# Designing a minibinder against a Chitinophagaceae prolyl isomerase

A tryptophan, set among other aromatic rings and bordered by charged loops, marks this site on a peptidyl-prolyl cis-trans isomerase from Chitinophagaceae. All structures and binding effects here are model predictions, not experimental findings.

Target: MKDFLLVAFLIIMFSSGCSKQETGCMPVKPEAEEPQIIAYASAHGINVTRHSSGIYYEIINSGSGETPAKGSTITVGYVGKLLSDKIFDQNTSYVRKLSDLNEGWQIGIPLIKKGGRIKLIIPSAYGYGCNPKKDGDDNVVIPGNSVLFFDVNLIDLK

Starting binder: SLIPEDEMRRRLQALVAAGEYDAAFDQYEDWIYQLPYIEQDHAAARLIAALSGLSEDEILIFVRQIRGLSKEQRRAAFREVVQ

Co-folded model of the target and the binder:
């Protein structure tokens, strides 16, 4: 009883409380963020394609050989930016199982093969959602309802 | 240097078993915030699922819902879910 009912209770209370206060956490539907995505893509010379999921992408290099699956361990180099162009995350060589990464990556990375490069513009629902992402000192790093840009090199997969 | 996730999980489980919930929360958040942002939510879900016995999918929802709360409120929510 404690484990499931407590978590369900906390989820229900937090969800209901947040929606009633009209502050901070009101999710934005992906289609409402499309104008931002198109404007960012145009300003940066990115020729986006809309995926049926609602993420936007441009394949810079398709790569060759094996296509990653969600269970694949991938090696990536990447830069993650807010649409203000502020970098919030980057790595030159990061090794992780694709299923351990955010949902936008799980959709977008399989669009390329080993050695490929893809640019992703991810609606906030597939990123970090309406709650802001904070650092360890409680400073906001990614505001709520932020559309995210990633430039990803798929270096290797196993 | 970041300790491996398996070792962090074992340390957190030992702290929770000993009733040291504030120490567990502090070590958990310090470790999570050292990860790349692209991994933090799923890593948090794996660790708290192991501490609570709930599924990773349930905990992922929980982690995302409490993220906007103050640190003191997140600490209280963490204690409730692992206690």
């Amino acid at each position: 009883m404690k484990d499931f009912l407590l978590v369900a209770f906390l989820i229900i209370m937090f969800s209901s409380g947040c929606s009633k206060q009209e502050t901070g956490c009101m999710p934005v539907k992906p289609e409402a963020e499309e104008p931002q995505i198109i404007a960012y893509a145009s300003a940066h010379g990115i020729n986006v394609t809309r995926h049926s999921s609602g993420i936007y992408y441009e394949i810079i290099n398709s790569g060759s050989g094996e296509t990653p699956a969600k269970g694949s361990t991938i090696t990536v180099g990447y830069v993650g930016k807010l649409l203000s162009d502020k970098i919030f995350d980057q790595n030159t060589s990061y090794v992780r199982k694709l299923s351990d990464l955010n949902e936008g990556w799980q959709i977008g990375i399989p669009l390329i093969k080993k050695g490929g490069r893809i640019k992703l513009i991810i609606p906030s629902a597939y990123g970090y959602g309406c709650n802001p992402k904070k650092d360890g000192d409680d400073n906001v790093v990614i505001p709520g309802n932020s559309v995210l840009f990633f430039d990803v090199n798929l270096i290797d997969l196993k | 240097s970041l300790i491996p996730e398996d070792e962090m999980r074992r340390r957190l489980q030992a702290l929770v078993a000993a009733g040291e919930y504030d120490a567990a929360f502090d070590q958990y958040e310090d470790w999570i915030y050292q990860l790349p942002y692209i991994e933090q939510d799923h890593a948090a879900a794996r660790l708290i699922a192991a501490l609570s016995g709930l599924s990773e999918d349930e905990i992922l929802i929980f982690v995302r819902q409490i993220r906007g709360l103050s640190k003191e409120q997140r600490r209280a929510a963490f204690r409730e879910v692992v206690q």

The 83-residue helical binder presents a loop, Pro36 to Glu39, to the surface around target Trp105. Each design is compared with the baseline, the best design so far.

## 1. Glu39Trp/Arg64His

With Glu39Trp/Arg64His, the binder is predicted to underperform the baseline. Loop residue Glu39 had hydrogen-bonded to target Tyr94 and paired with Arg96, while the binder's Arg64, in helix 4, paired with target Glu103. Losing those charge pairs may matter, but the new model cannot be placed reliably.

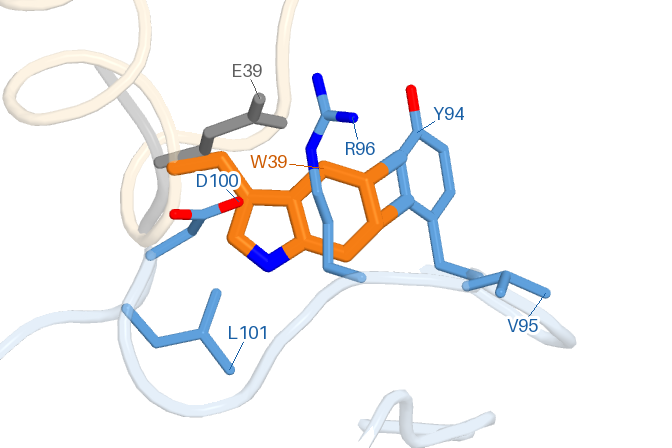
Glu39Trp near target Tyr94 and Arg96, with the old side chain gray, the new one orange and target residues blue. In every panel, a dashed line is a polar contact in that particular model; the description keeps to bonds found in a majority of the models.

## 2. Ala77His

Carrying Ala77His, the binder should attach about as firmly in the model, so the baseline stays. This helix 5 position trades target Phe14 for Phe9. Nearby contacts with the target's hydrophobic N-terminal stretch reshuffle, suggesting a loose association.

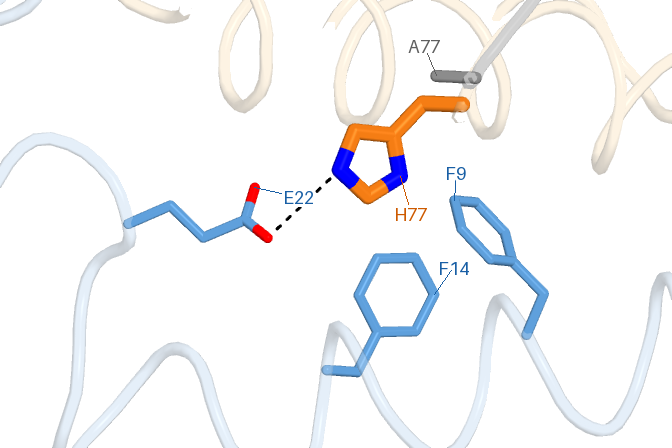
Ala77His with target Phe9, Phe14 and Glu22.

## 3. Ile38Tyr

Ile38Tyr sharply impairs predicted binding. The binder's Ile38 nestles among target Tyr78, Leu101, Trp105 and Phe150, its backbone hydrogen-bonding to Asp89, Tyr128 and Asn102. Tyrosine yields no dependable arrangement; its rigid ring and hydroxyl probably fit this hydrophobic pocket poorly.

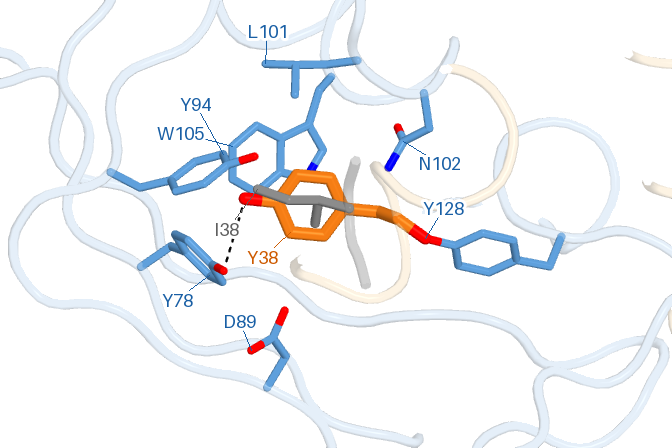
Ile38Tyr amid target Tyr78, Leu101, Trp105 and Tyr128.

## 4. Val81Ile

With Val81Ile, predicted performance is about level with the baseline, which stands. Valine in helix 5 only grazes target Val7, and isoleucine finds no lasting partner, so the extra carbon apparently has nothing to cover.

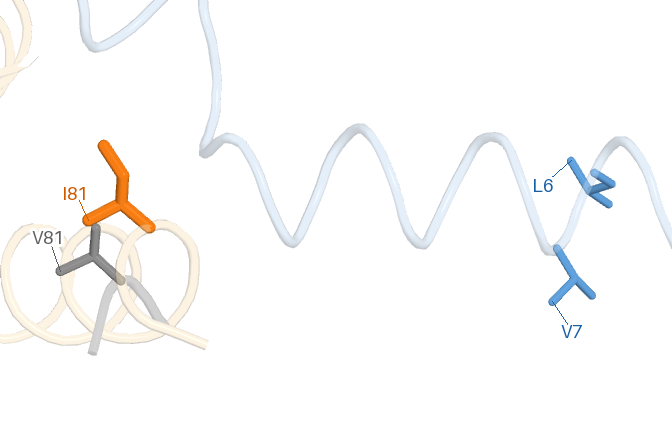
Val81Ile beside target Leu6 and Val7.

## 5. Tyr37Phe/Asp41Phe/Leu69Ile

Carrying Tyr37Phe/Asp41Phe/Leu69Ile, the binder is expected to hold less firmly. Its Tyr37 had rested against target Phe88, Asp89, Lys133 and Val141, and its Leu69 against Phe14. Asp41, in helix 3, loses the charge that paired with target Lys133. That is a plausible cost, but the docking is too uncertain to apportion blame.

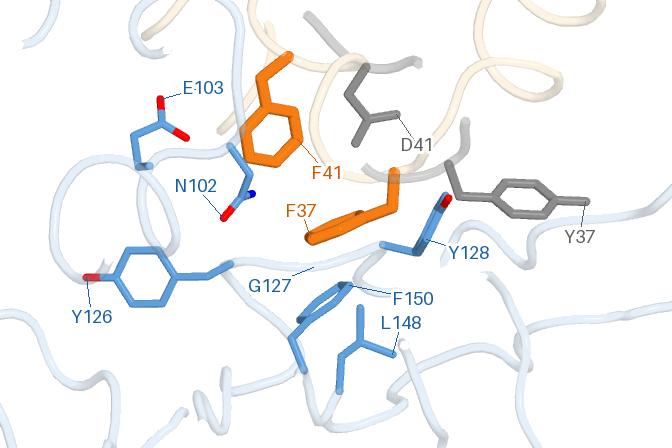
Tyr37Phe/Asp41Phe with target Asn102, Tyr128 and Phe150.

## 6. Gln83Met

Gln83Met weakens predicted binding and leaves the binder's placement unresolved. This C-terminal residue had hydrogen-bonded to target Lys2 through its backbone, which methionine could also do, so the contacts do not explain the result.

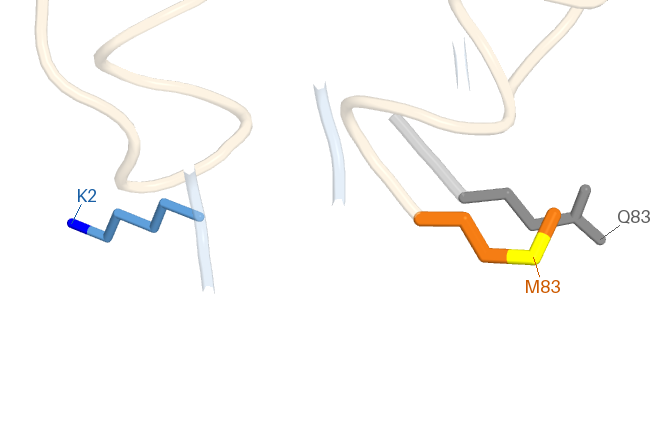
Gln83Met near target Lys2.

## 7. Tyr37Lys/Ile38Met/Val81Leu

With Tyr37Lys/Ile38Met/Val81Leu, the binder falls below the baseline in predicted binding, and no trustworthy complex emerges. Lysine brings positive charge to a position beside target Lys133, and flexible methionine replaces the branched side chain in the Trp105 pocket. Either seems a likelier cause than peripheral Leu81, though none is isolated.

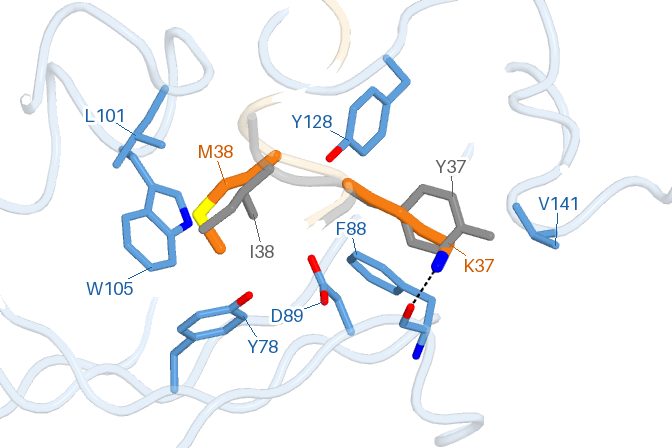
Tyr37Lys/Ile38Met with target Tyr78, Phe88, Trp105 and Val141.

## 8. Tyr33Asn/Val81Arg

Carrying Tyr33Asn/Val81Arg, the binder is predicted to attach more firmly, and this becomes the baseline. In helix 2, Tyr33 lay against target Asp135 and Gly136; asparagine keeps only Gly136. Arg81 has no persistent target partner. Polar side chains may suit these edge positions, but no new contact explains the gain.

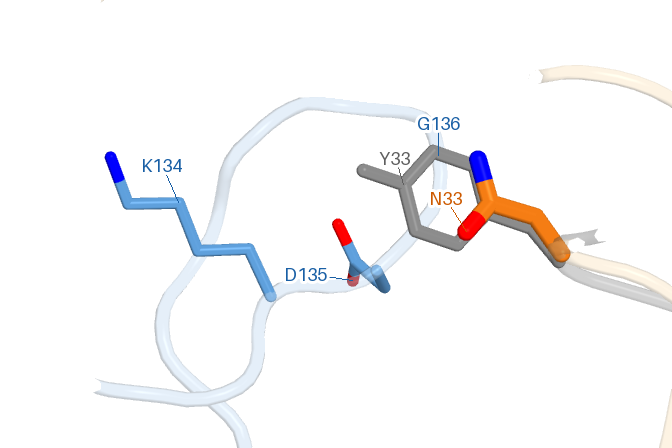
Tyr33Asn beside target Lys134, Asp135 and Gly136.

## 9. Leu69Val

Leu69Val impairs predicted binding. This binder loop residue, lying against target Thr23 in the current baseline, meets Gln21 instead. The shorter, beta-branched valine may suit the loop less well, though this exchange of neighbours explains little.

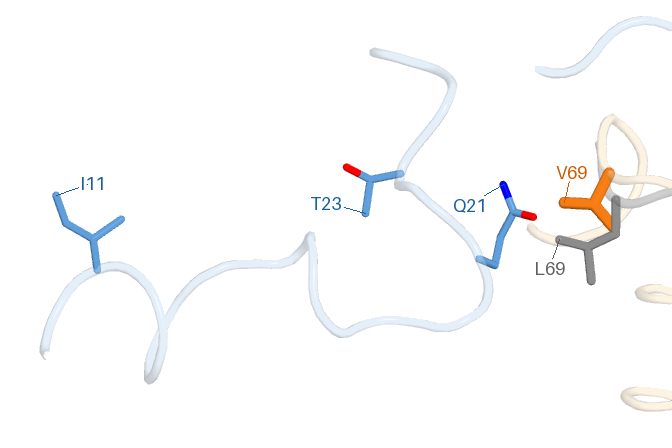
Leu69Val with target Ile11, Gln21 and Thr23.

## 10. Glu39Tyr/Arg67Asn/Gly68Ser

With Glu39Tyr/Arg67Asn/Gly68Ser, the binder is predicted to outperform the baseline, and all three changes carry forward. Tyr39 gives up glutamate's salt bridge and hydrogen bond to lie against target Arg96 and Asp100. At the end of helix 4, Arg67 had bonded to the backbone of target Tyr128 but sat close to positive Lys133; neutral Asn67 instead bonds through its backbone to Lys134. Ser68 touches target Pro132. Relief of charge repulsion may help, but the contributions cannot be separated.

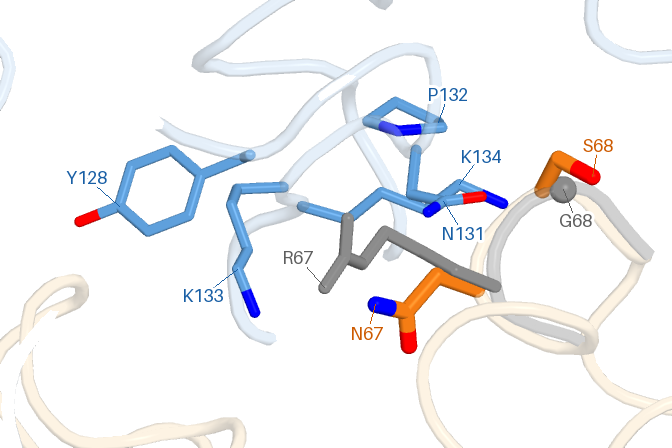
Arg67Asn/Gly68Ser along target Asn131, Pro132, Lys133 and Lys134.

## 11. Glu29Asp/His42Val/Asn67Arg

Carrying Glu29Asp/His42Val/Asn67Arg, the binder is expected to attach far less firmly, and it shifts on the target. Val42, in helix 3, still touches target Asp100 but cannot make histidine's hydrogen bond to that residue's backbone. Arg67 again brings positive charge near target Lys133. Both could hurt, whereas binder position 29 has no stable contact before or after.

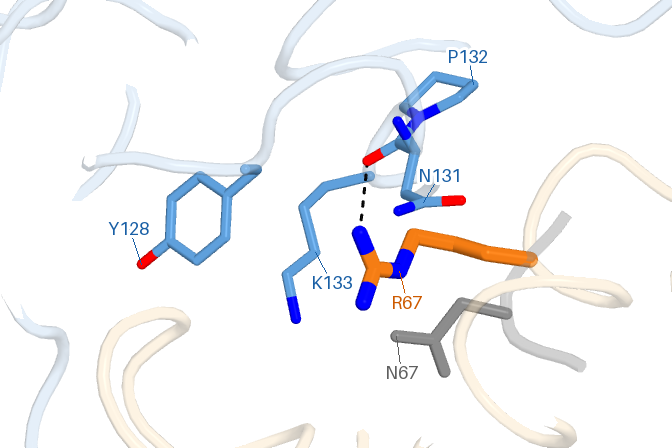
Asn67Arg near target Asn131, Pro132 and Lys133.

## 12. Pro36Glu/Tyr37His/Arg46Leu

Pro36Glu/Tyr37His/Arg46Leu greatly weakens predicted binding, leaving no reliable placement. The binder's Pro36 had leaned on target Tyr94 and probably stiffened the loop. Histidine shrinks the ring at 37, and leucine in helix 3 cannot reproduce Arg46's salt bridge to target Asp100. Any of these could contribute.

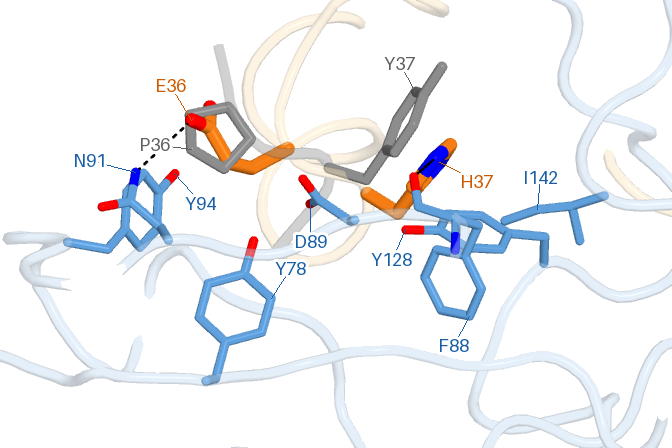
Pro36Glu/Tyr37His with target Phe88, Asp89 and Tyr94.

## 13. Tyr37His/Arg46Lys/Arg64Met

With Tyr37His/Arg46Lys/Arg64Met, the binder is predicted to trail the baseline. Lys46 preserves the salt bridge to target Asp100, and Met64 settles against Asn131. His37 hydrogen-bonds to the backbone of target Phe88 but gives up tyrosine's packing with Phe88, Lys133 and Val141. That lost coverage is my main suspect.

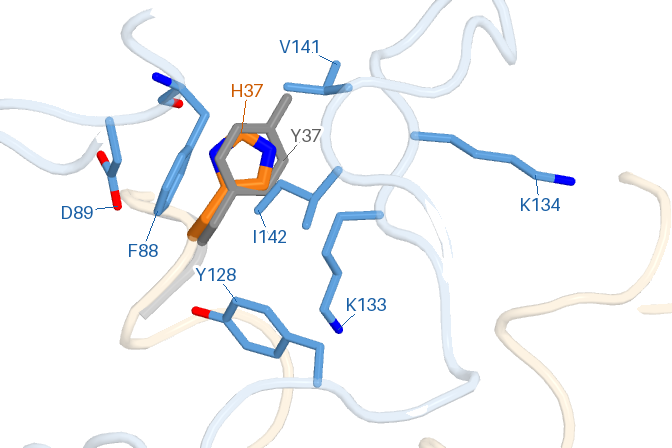
Tyr37His among target Phe88, Asp89, Val141 and Ile142.

## 14. Asn33Ala/Ile38Phe

Carrying Asn33Ala/Ile38Phe, the binder holds far less firmly in the prediction. Ala33 only brushes target Gly136. Phe38 still meets target Tyr78, Tyr94, Leu101 and Trp105, but loses Phe150. Taken with Ile38Tyr, this suggests that a ring seats poorly here even without a hydroxyl, although Ala33 may share the cost.

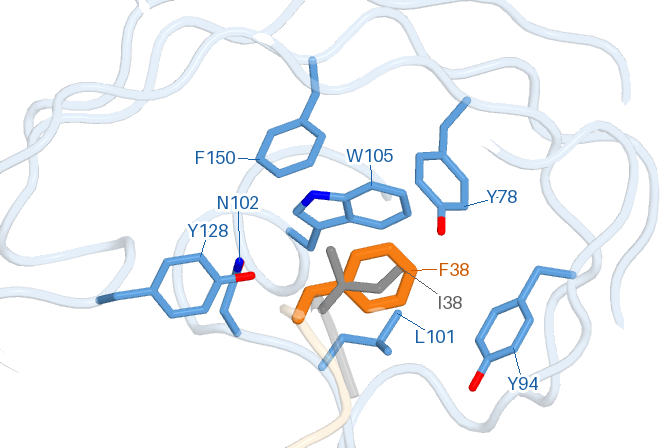
Ile38Phe amid target Tyr78, Leu101, Trp105 and Phe150.

## 15. Tyr37Val/Tyr39Glu/His42Val

Tyr37Val/Tyr39Glu/His42Val sharply reduces predicted binding. Val37 keeps its backbone hydrogen bonds but no longer reaches target Val141 or Ile142, and Val42 again forfeits the bond to the backbone of target Asp100. Glu39 regains its links to target Tyr94 and Arg96, which apparently cannot compensate.

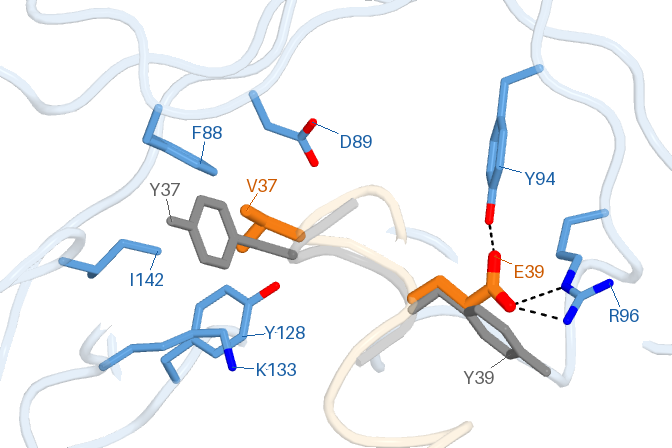
Tyr37Val/Tyr39Glu with target Phe88, Tyr94, Arg96 and Ile142.

## 16. Ser68Gly

With Ser68Gly, the binder is predicted to outperform the baseline by a wide margin, and the change is kept. Serine merely touched target Pro132; glycine makes backbone hydrogen bonds to Pro132 and Lys134. The binder's Ile38 also recovers its bond to target Asp89, and its Lys71 gains one to Asp138. Glycine's flexibility probably lets the loops meet closely, and design 10 seems to have improved despite its serine.

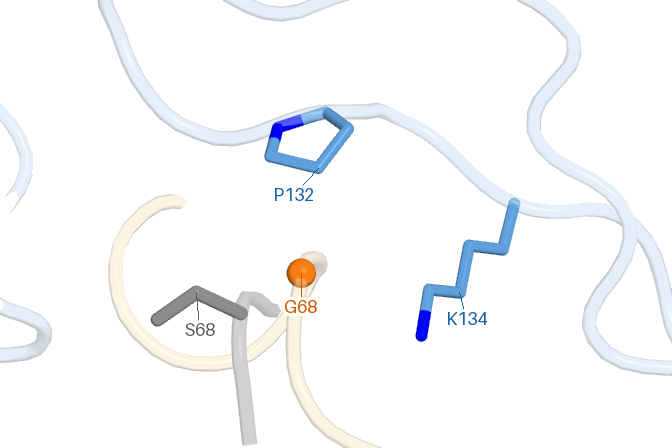
Ser68Gly beside target Pro132 and Lys134.

## What the target wants

Design 16 is the overall best. It carries Tyr33Asn/Glu39Tyr/Arg67Asn/Val81Arg, and is predicted to bind far better than the start, with a confidently modelled interface.

Final binder: SLIPEDEMRRRLQALVAAGEYDAAFDQYEDWINQLPYIYQDHAAARLIAALSGLSEDEILIFVRQINGLSKEQRRAAFRERVQ

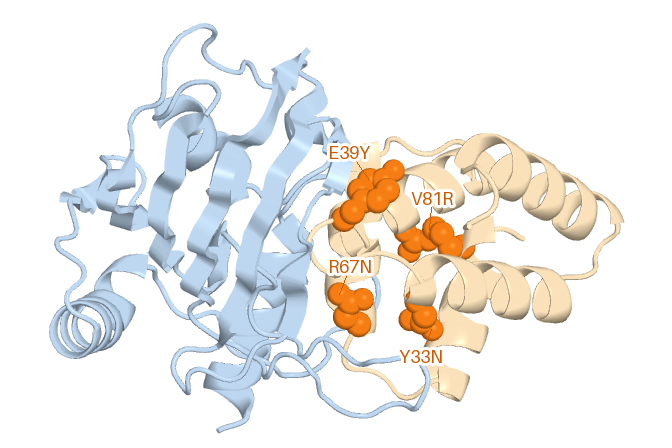
The final complex, with the target pale blue, the binder pale orange and side chains that differ from the start as orange spheres.

The predictions favor a branched aliphatic side chain, Ile38, in the target's Trp105 pocket, with the binder loop's backbone bonded to target Asp89 and Tyr128. Around it, they favor Pro36 against target Tyr94, a broad Tyr37 over Phe88 and Val141, and Tyr39 across Arg96 and Asp100.

At the rim, the favored binder offers Gln40 and acidic Asp41 to target Lys133, and hydrogen-bonding His42 and basic Arg46 to target Asp100. Neutral Asn67, flexible Gly68 and Leu69 follow the target's Pro132–Lys134 loop, while Arg74 pairs with target Asp138. Most of these preferences are inferred from contacts or combined changes; those for Ile38, Gly68 and Leu69 have support from single changes.

The models argue against a ring at binder position 38, serine at 68 and valine at 69, and more tentatively against replacing Tyr37 or His42 or putting positive charge at 67. Contacts with the target's N-terminal stretch are absent from the final interface and look a poor basis for design.